The target is the ribosomal processing cysteine protease Prp from Vagococcus.

Target sequence: MIDVAFTHNKQHQIVAFEMSGHAGSGPCGYDIVCAACSALSINTVNSISQLANFDLIVEVDDGYLFATLPEDITKEQLKISQILLSSLLIGLDEIEKEYSQFIQVTKN

Starting nanobody, numbered sequentially rather than by an antibody scheme: QVQLQESGGGLVQAGGSLRLSCAVSGITISVYDMYWYRQAPGKQRELVAIIDSDGLTLYADSAKGRFTISRDNTKNTVYLQMDNLKPEDTAVYYCNAEGLVRDYWGQGTQVTVSS

A model of the two together, with the target as the first chain:
Amino acid sequence: MIDVAFTHNKQHQIVAFEMSGHAGSGPCGYDIVCAACSALSINTVNSISQLANFDLIVEVDDGYLFATLPEDITKEQLKISQILLSSLLIGLDEIEKEYSQFIQVTKN
Amino acid sequence: QVQLQESGGGLVQAGGSLRLSCAVSGITISVYDMYWYRQAPGKQRELVAIIDSDGLTLYADSAKGRFTISRDNTKNTVYLQMDNLKPEDTAVYYCNAEGLVRDYWGQGTQVTVSS
């Protein structure tokens, strides 16, 4: 199972997300749920870099991804990042609806 | 290493004034919302004043008209000017930095107001 957790601050803004585990929806290299989650998360990290002009703080290991906002960003950078992180959440929620036995999304 | 160091507390007569300072190192306060809290013995910690990263201020009802929060980003320091002090203002006063992602707390400074 893939565990996804989004962390919000007191202003209800997304400040971090964490992905851990493996879906087990297919053989190694053919796990469509793992592939979809990886594609969405990588696209979000890259899109924030290119469109908001700052980099998330990212930790990656086998079966693990953690990404958090840096503290020192502008209001415009924060606004763009919230759109892109919300888009990620929407996409992962739709995958969870279809593949609920393989992925769980938690909103903290 | 982030440190928030409060100073300026002490013993003062009712009706008197104190100016608390919160010197910050390890982070640049300009992107932080800065808070003063206080805690009297046997009571819950309570909010006193807020100054956000844009300089907008908010006060608890108990502090309005008597206390003034300010910030000096060039000195990386936050202040609480406390005027017309009352015995019920007796507490440990804490500085807090609320960032986008995480919070930092100081160790506190004692304020004692005698009648």
């Amino acid at each position: 199972m893939i565990d996804v957790a989004f962390t919000h601050n007191k202003q209800h803004q997304i400040v971090a997300f964490e992905m851990s585990g493996h879906a087990g929806s297919g053989p190694c290299g053919y796990d469509i749920v793992c592939a979809a989650c990886s594609a969405l998360s990588i696209n979000t990290v890259n899109s924030i870099s290119q469109l908001a002009n700052f980099d998330l703080i990212v930790e990656v290991d086998d079966g693990y991804l953690f990404a958090t906002l840096p503290e020192d960003i502008t209001k415009e950078q924060l606004k763009i990042s919230q759109i892109l992180l919300s888009s990620l959440l929407i996409g992962l929620d739709e995958i969870e609806k279809e593949y609920s036995q393989f992925i769980q999304v938690t909103k903290n | 290493q982030v440190q928030l160091q409060e100073s300026g507390g002490g013993l003062v007569q009712a009706g008197g004034s104190l100016r608390l300072s919160c010197a910050v190192s390890g982070i640049t306060i300009s992107v932080y919302d800065m808070y003063w809290y206080r805690q009297a013995p046997g009571k819950q910690r309570e909010l006193v004043a807020i100054i956000d990263s844009d300089g907008l201020t908010l006060y608890a009802d108990s502090a309005k008209g008597r206390f003034t929060i300010s910030r000096d980003n060039t000195k990386n320091t936050v202040y609480l000017q406390m005027d017309n002090l009352k015995p019920e203002d007796t507490a440990v006063y804490y500085c807090n930095a609320e960032g986008l992602v995480r919070d930092y707390w100081g160790q506190g400074t004692q304020v004692t107001v005698s009648s």

All structures and changes in binding described here come from computation, not experiment.

The starting nanobody is the first template, the design on which mutants are built until one outranks it. R102Y replaces a CDR3 arginine that makes a backbone hydrogen bond to the target's Glu71. The mutant ranks worse and has no reliable bound pose. Tyrosine could make the same backbone bond, so the loss may reflect removing positive charge near an acidic residue.

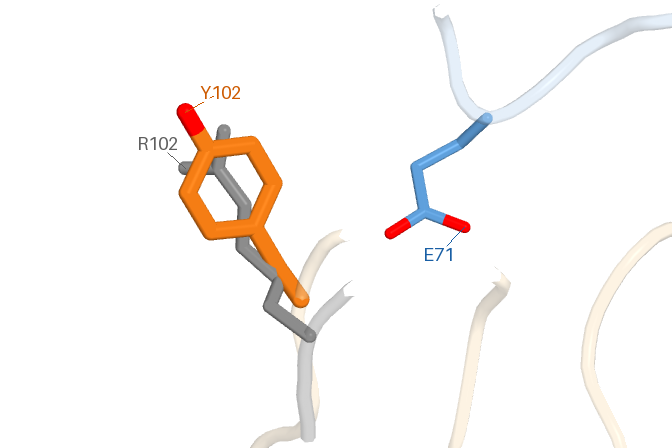
R102Y overlaid on the template's pose near Glu71, with the old side chain gray, the new one orange and target residues blue. These views use one predicted model apiece and draw its polar contacts as dashes; the text counts only contacts that most of the models share.

L100G and D103F are made together in CDR3. Leu100 packs against the target's Val15, Leu69, Ile73 and Leu78 and makes backbone hydrogen bonds to Asn9 and Glu71, while Asp103 forms a salt bridge with the target's Lys10. Predicted binding is weaker, and the pose is uncertain. Losing either the hydrophobic side chain or the charge pair could be responsible.

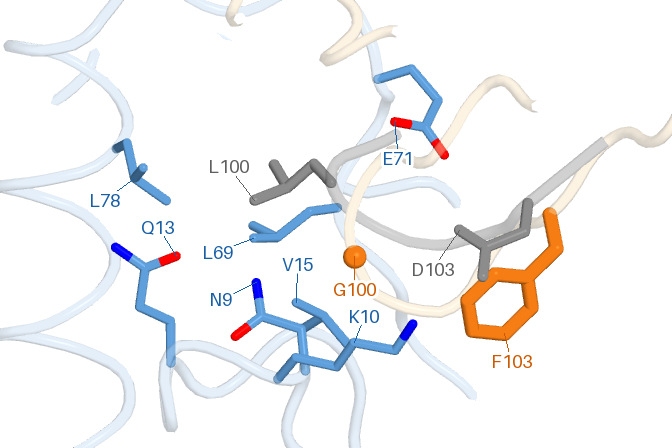
L100G and D103F overlaid on the template's pose, with target residues including Lys10, Val15 and Leu69.

L100Y and R102K alter the leucine in that hydrophobic patch and the arginine bonded to the target's Glu71. This mutant ranks worse, with no dependable placement. Lysine preserves the charge, which casts suspicion on the bulky tyrosine, but the two effects cannot be separated.

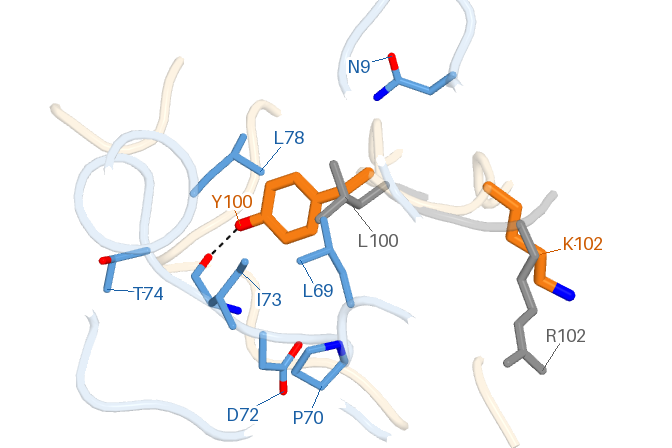
L100Y and R102K, with target residues including Leu69, Ile73 and Leu78.

Y32F removes the hydroxyl from a CDR1 tyrosine that rests against the target's Glu71. The mutant is predicted to bind more weakly and cannot be placed with confidence. A polar tip may suit this acidic neighborhood better than a bare ring.

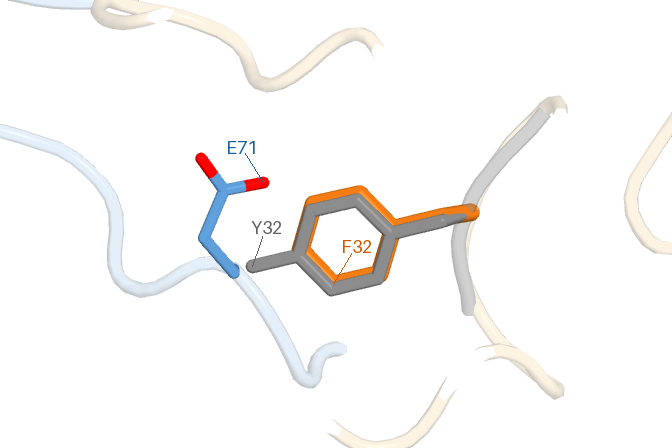
Y32F overlaid on the template's pose beside the target's Glu71.

V101I enlarges a CDR3 valine that packs against the target's Leu69 and Glu71 and makes a backbone hydrogen bond to the latter. It ranks worse, leaving the pose in doubt. Extra branched hydrocarbon apparently does not help here.

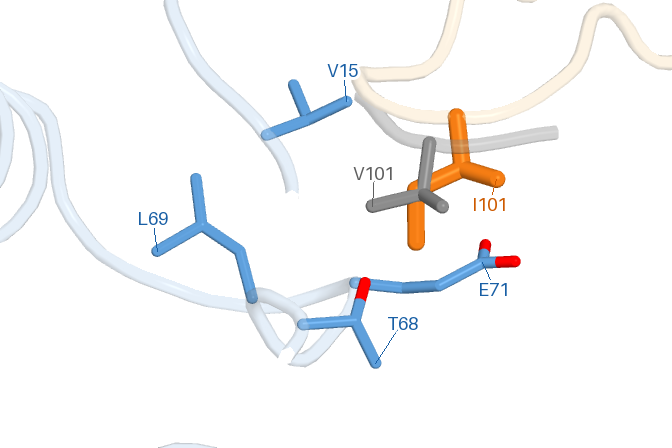
V101I with the target's Val15, Thr68, Leu69 and Glu71.

V101H puts histidine in place of the same valine, against the target's Leu69 and Glu71. The mutant is predicted to bind far more tightly and becomes the template. His101 keeps the backbone bond to Glu71, packs against Val15 and Glu71, and hydrogen-bonds to the backbone of Leu69. Its flat, polar ring can both pack and bond, which probably explains the contrast with isoleucine.

The rest of the interface shifts too. In CDR1, Thr28 gains hydrogen bonds to the target's Asp72, and Val31 meets the target's Ile73. In CDR3, Leu100 loses contact with Val15, and Arg102 gives up its bond to Glu71.

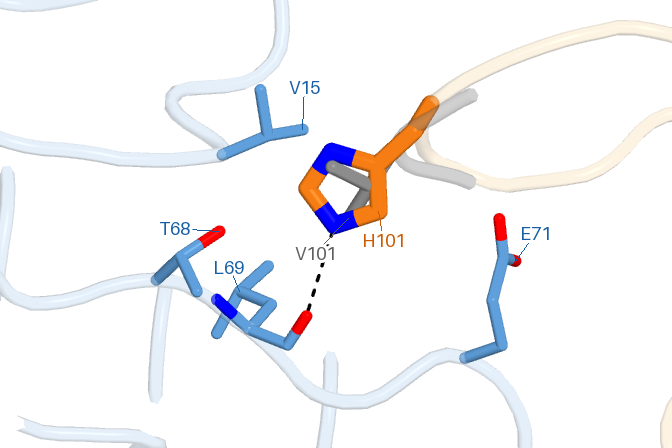
V101H with the target's Val15, Thr68, Leu69 and Glu71.

E98I and L100D change two CDR3 residues: Glu98, which forms a salt bridge with the target's Lys10, and Leu100, which now packs against Leu69, Glu71, Ile73 and Leu78. The pair ranks far worse than the new template and yields no credible pose. Burying aspartate among hydrophobic groups is likely to be costly, though the lost glutamate may contribute.

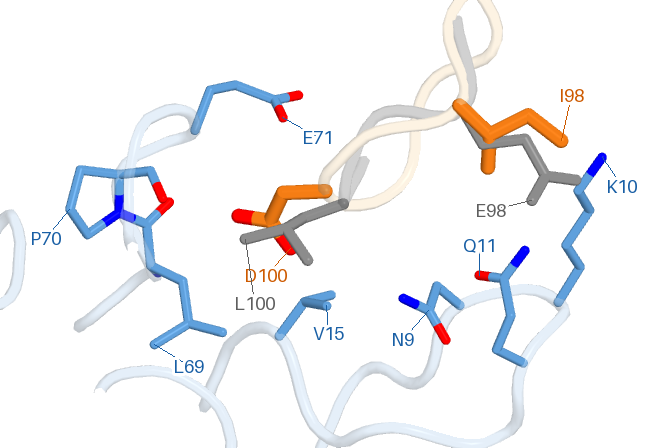
E98I and L100D overlaid on the template's pose, with target residues including Lys10, Leu69 and Glu71.

Y104N shortens a CDR3 tyrosine that hydrogen-bonds to the target's Glu71. Predicted binding is much weaker, and the binder's position is unresolved. Asparagine can also donate hydrogen bonds, but it probably lacks the reach and packing surface of tyrosine.

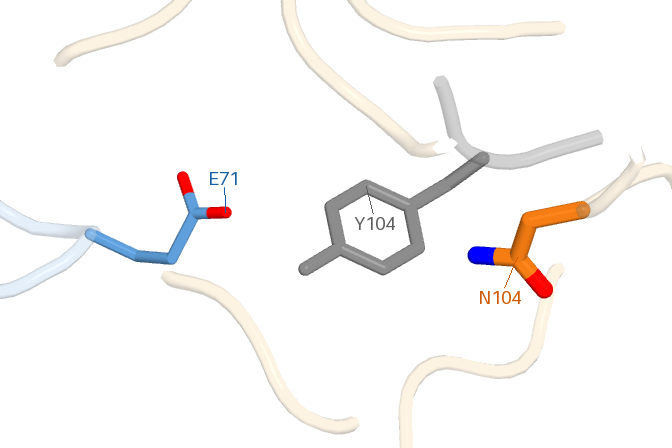
Y104N overlaid on the template's pose beside the target's Glu71.

D103I replaces the aspartate paired with the target's Lys10. The mutant ranks far worse. Ile103 only grazes the lysine, and the binder's Thr28 loses its backbone bond to the target's Asp72. The missing charge may matter, but the change in CDR1 suggests a wider disturbance.

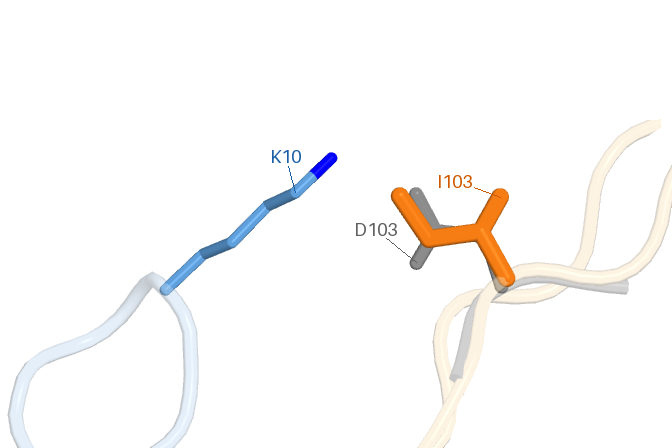
D103I with the target's Lys10.

L100S places a small polar residue where leucine contacts the target's Leu69, Glu71, Ile73 and Leu78. It is predicted to bind much more weakly, with no trustworthy pose. Serine probably leaves the hydrophobic patch unfilled.

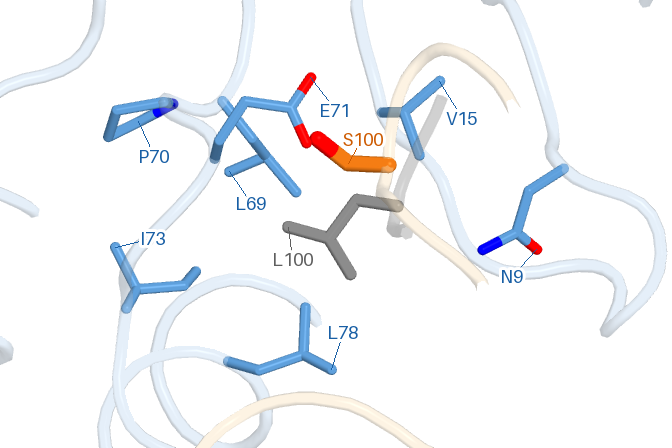
L100S with target residues including Leu69, Ile73 and Leu78.

V31R and D33E both lie in CDR1. Val31 packs along the target's Asp72, Ile73 and Thr74, and Asp33 forms a salt bridge with Lys75. The combination ranks worse. Arg31 bonds to the backbone of Ile73 and still packs against Thr74, but Glu33 finds no lasting partner, and the binder's Tyr32 loses a hydrogen bond to Asp72. Keeping the negative charge does not preserve the salt bridge in this mutant, although either substitution could cause the decline.

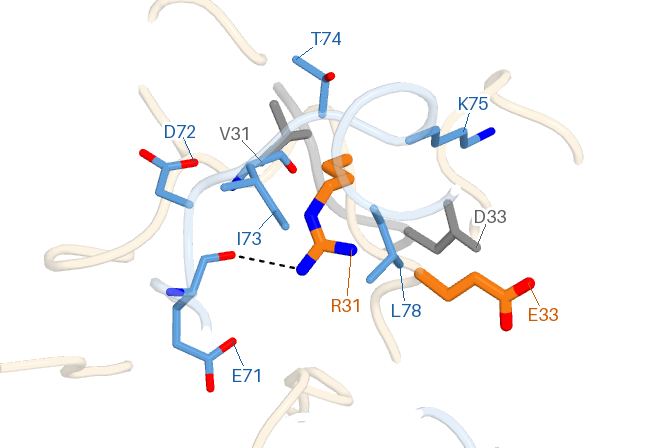
V31R and D33E with target residues including Asp72, Ile73, Thr74 and Lys75.

L100F substitutes an aromatic ring for the leucine lying against the target's Leu69, Ile73 and Leu78. The mutant ranks far worse and has no well-defined pose. Since phenylalanine is also hydrophobic, the site appears to select for size and shape as well.

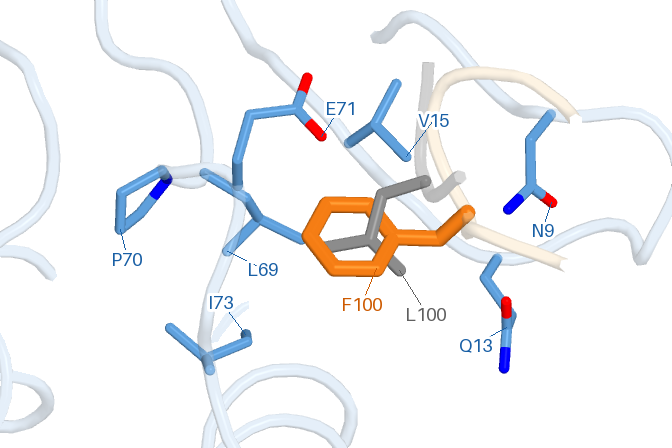
L100F with target residues including Val15, Leu69 and Ile73.

S53T and L100I change a CDR2 serine that just brushes the target's Lys75 and the leucine in the hydrophobic patch. This mutant is predicted to bind more tightly, and both substitutions join the template. Thr53 remains marginal to the interface. Ile100 keeps the backbone bonds to the target's Asn9 and Glu71 and packs against Leu69, Glu71 and Ile73, trading Leu78 for Val15. A better fit of this leucine isomer is a plausible explanation, but neither substitution is tested alone.

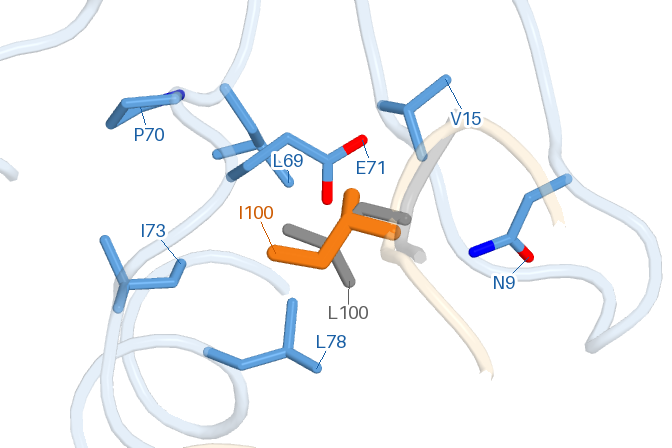
L100I with target residues including Val15, Leu69, Ile73 and Leu78.

G99L adds a side chain to a CDR3 glycine that scarcely contacts the target's Glu71. Predicted binding becomes far weaker, and no convincing pose emerges. So small a contact does not explain the result, but the loop may need glycine's compactness or backbone freedom to position Ile100 and His101.

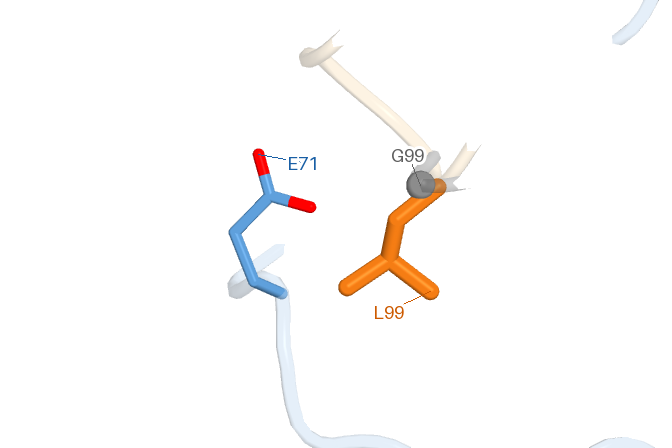
G99L with the target's Glu71.

D52Y replaces a CDR2 aspartate on the fringe of the target's Lys75. The ranking is essentially unchanged, and the template keeps Asp52. Tyr52 makes no persistent contact, although the neighboring Thr53 now packs against Lys75. Position 52 seems to contribute little.

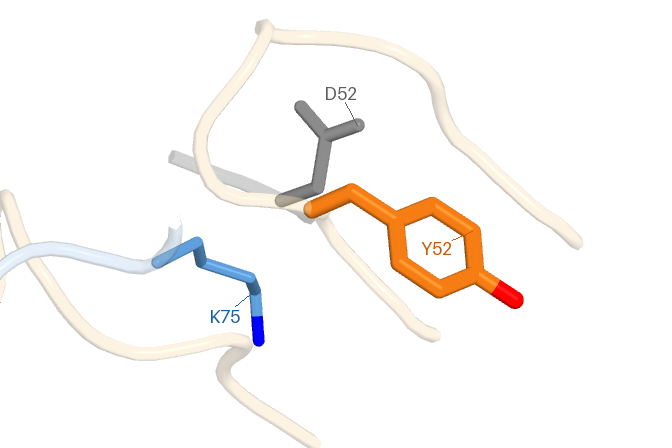
D52Y with the target's Lys75.

E98H changes a glutamate that, in this template, only skims the target's Gln11. Predicted binding stays about the same, and the substitution is not kept. His98 has no steady partner, and the binder's Asp103 loses its salt bridge to Lys10. That this costs so little suggests the large effect of D103I involves more than the salt bridge.

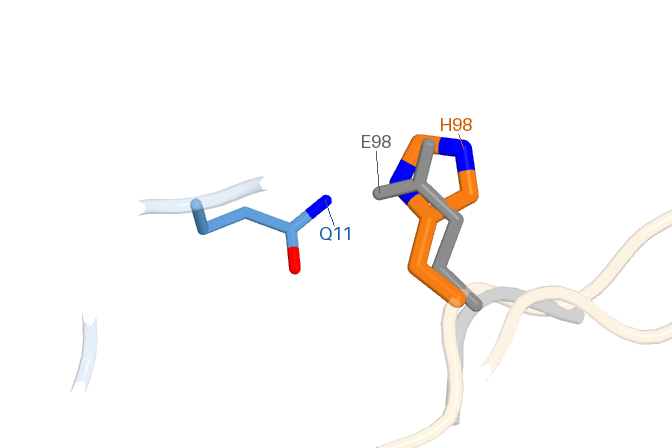
E98H with the target's Gln11.

Y32R replaces the CDR1 tyrosine, which now hydrogen-bonds to the target's Glu71 and Asp72. The mutant ranks better and becomes the template. Arg32 forms salt bridges with both acids and a hydrogen bond to the backbone of Glu71. Its positive charge probably complements this acidic loop better than a neutral hydroxyl does, and phenylalanine offered neither.

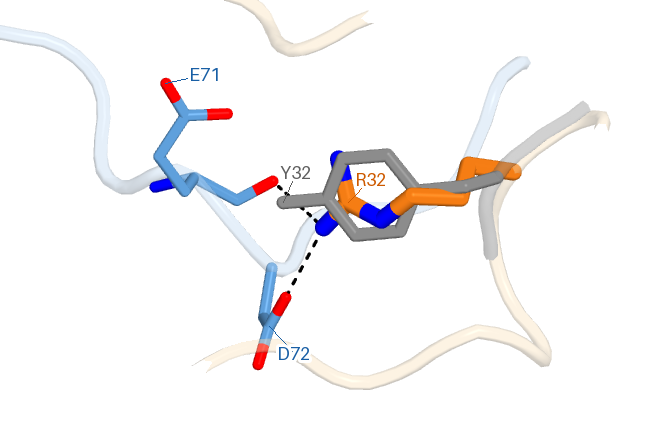
Y32R with the target's Glu71 and Asp72.

The best design overall thus carries Y32R, S53T, L100I and V101H. It ranks far better than the starting nanobody, and its interface is predicted with confidence.

Final sequence: QVQLQESGGGLVQAGGSLRLSCAVSGITISVRDMYWYRQAPGKQRELVAIIDTDGLTLYADSAKGRFTISRDNTKNTVYLQMDNLKPEDTAVYYCNAEGIHRDYWGQGTQVTVSS

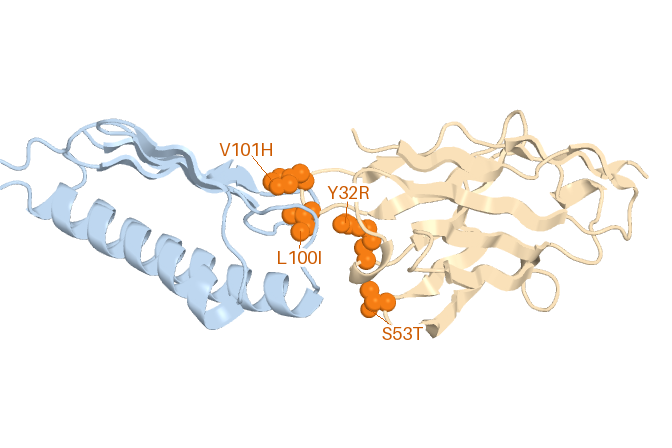
The final complex, with the target pale blue, the binder pale orange and side chains that differ from the start as orange spheres.

The predictions favor a binder that grips the target's loop from Leu69 to Thr74, above all Glu71, while covering the nearby hydrophobic patch. In CDR3, they favor a medium-sized aliphatic residue at 100, isoleucine or leucine, and a histidine at 101 that can both pack and bond to the target's Leu69 backbone. Glycine at 99, aspartate at 103 facing the target's Lys10, and tyrosine at 104 reaching Glu71 are best retained.

In CDR1, they favor arginine at 32 against the target's Glu71 and Asp72, supported by Thr28 bonding to Asp72, Val31 packing along the loop and Asp33 pairing with Lys75. Binder positions 52 and 98 each tolerate the substitution tested alone there. The modelled results argue against small polar or aromatic residues at 100, isoleucine at 101 or 103, leucine at 99, tyrosine at 102, and side chains at 32 or 104 that cannot reach and bond to the target's acidic loop.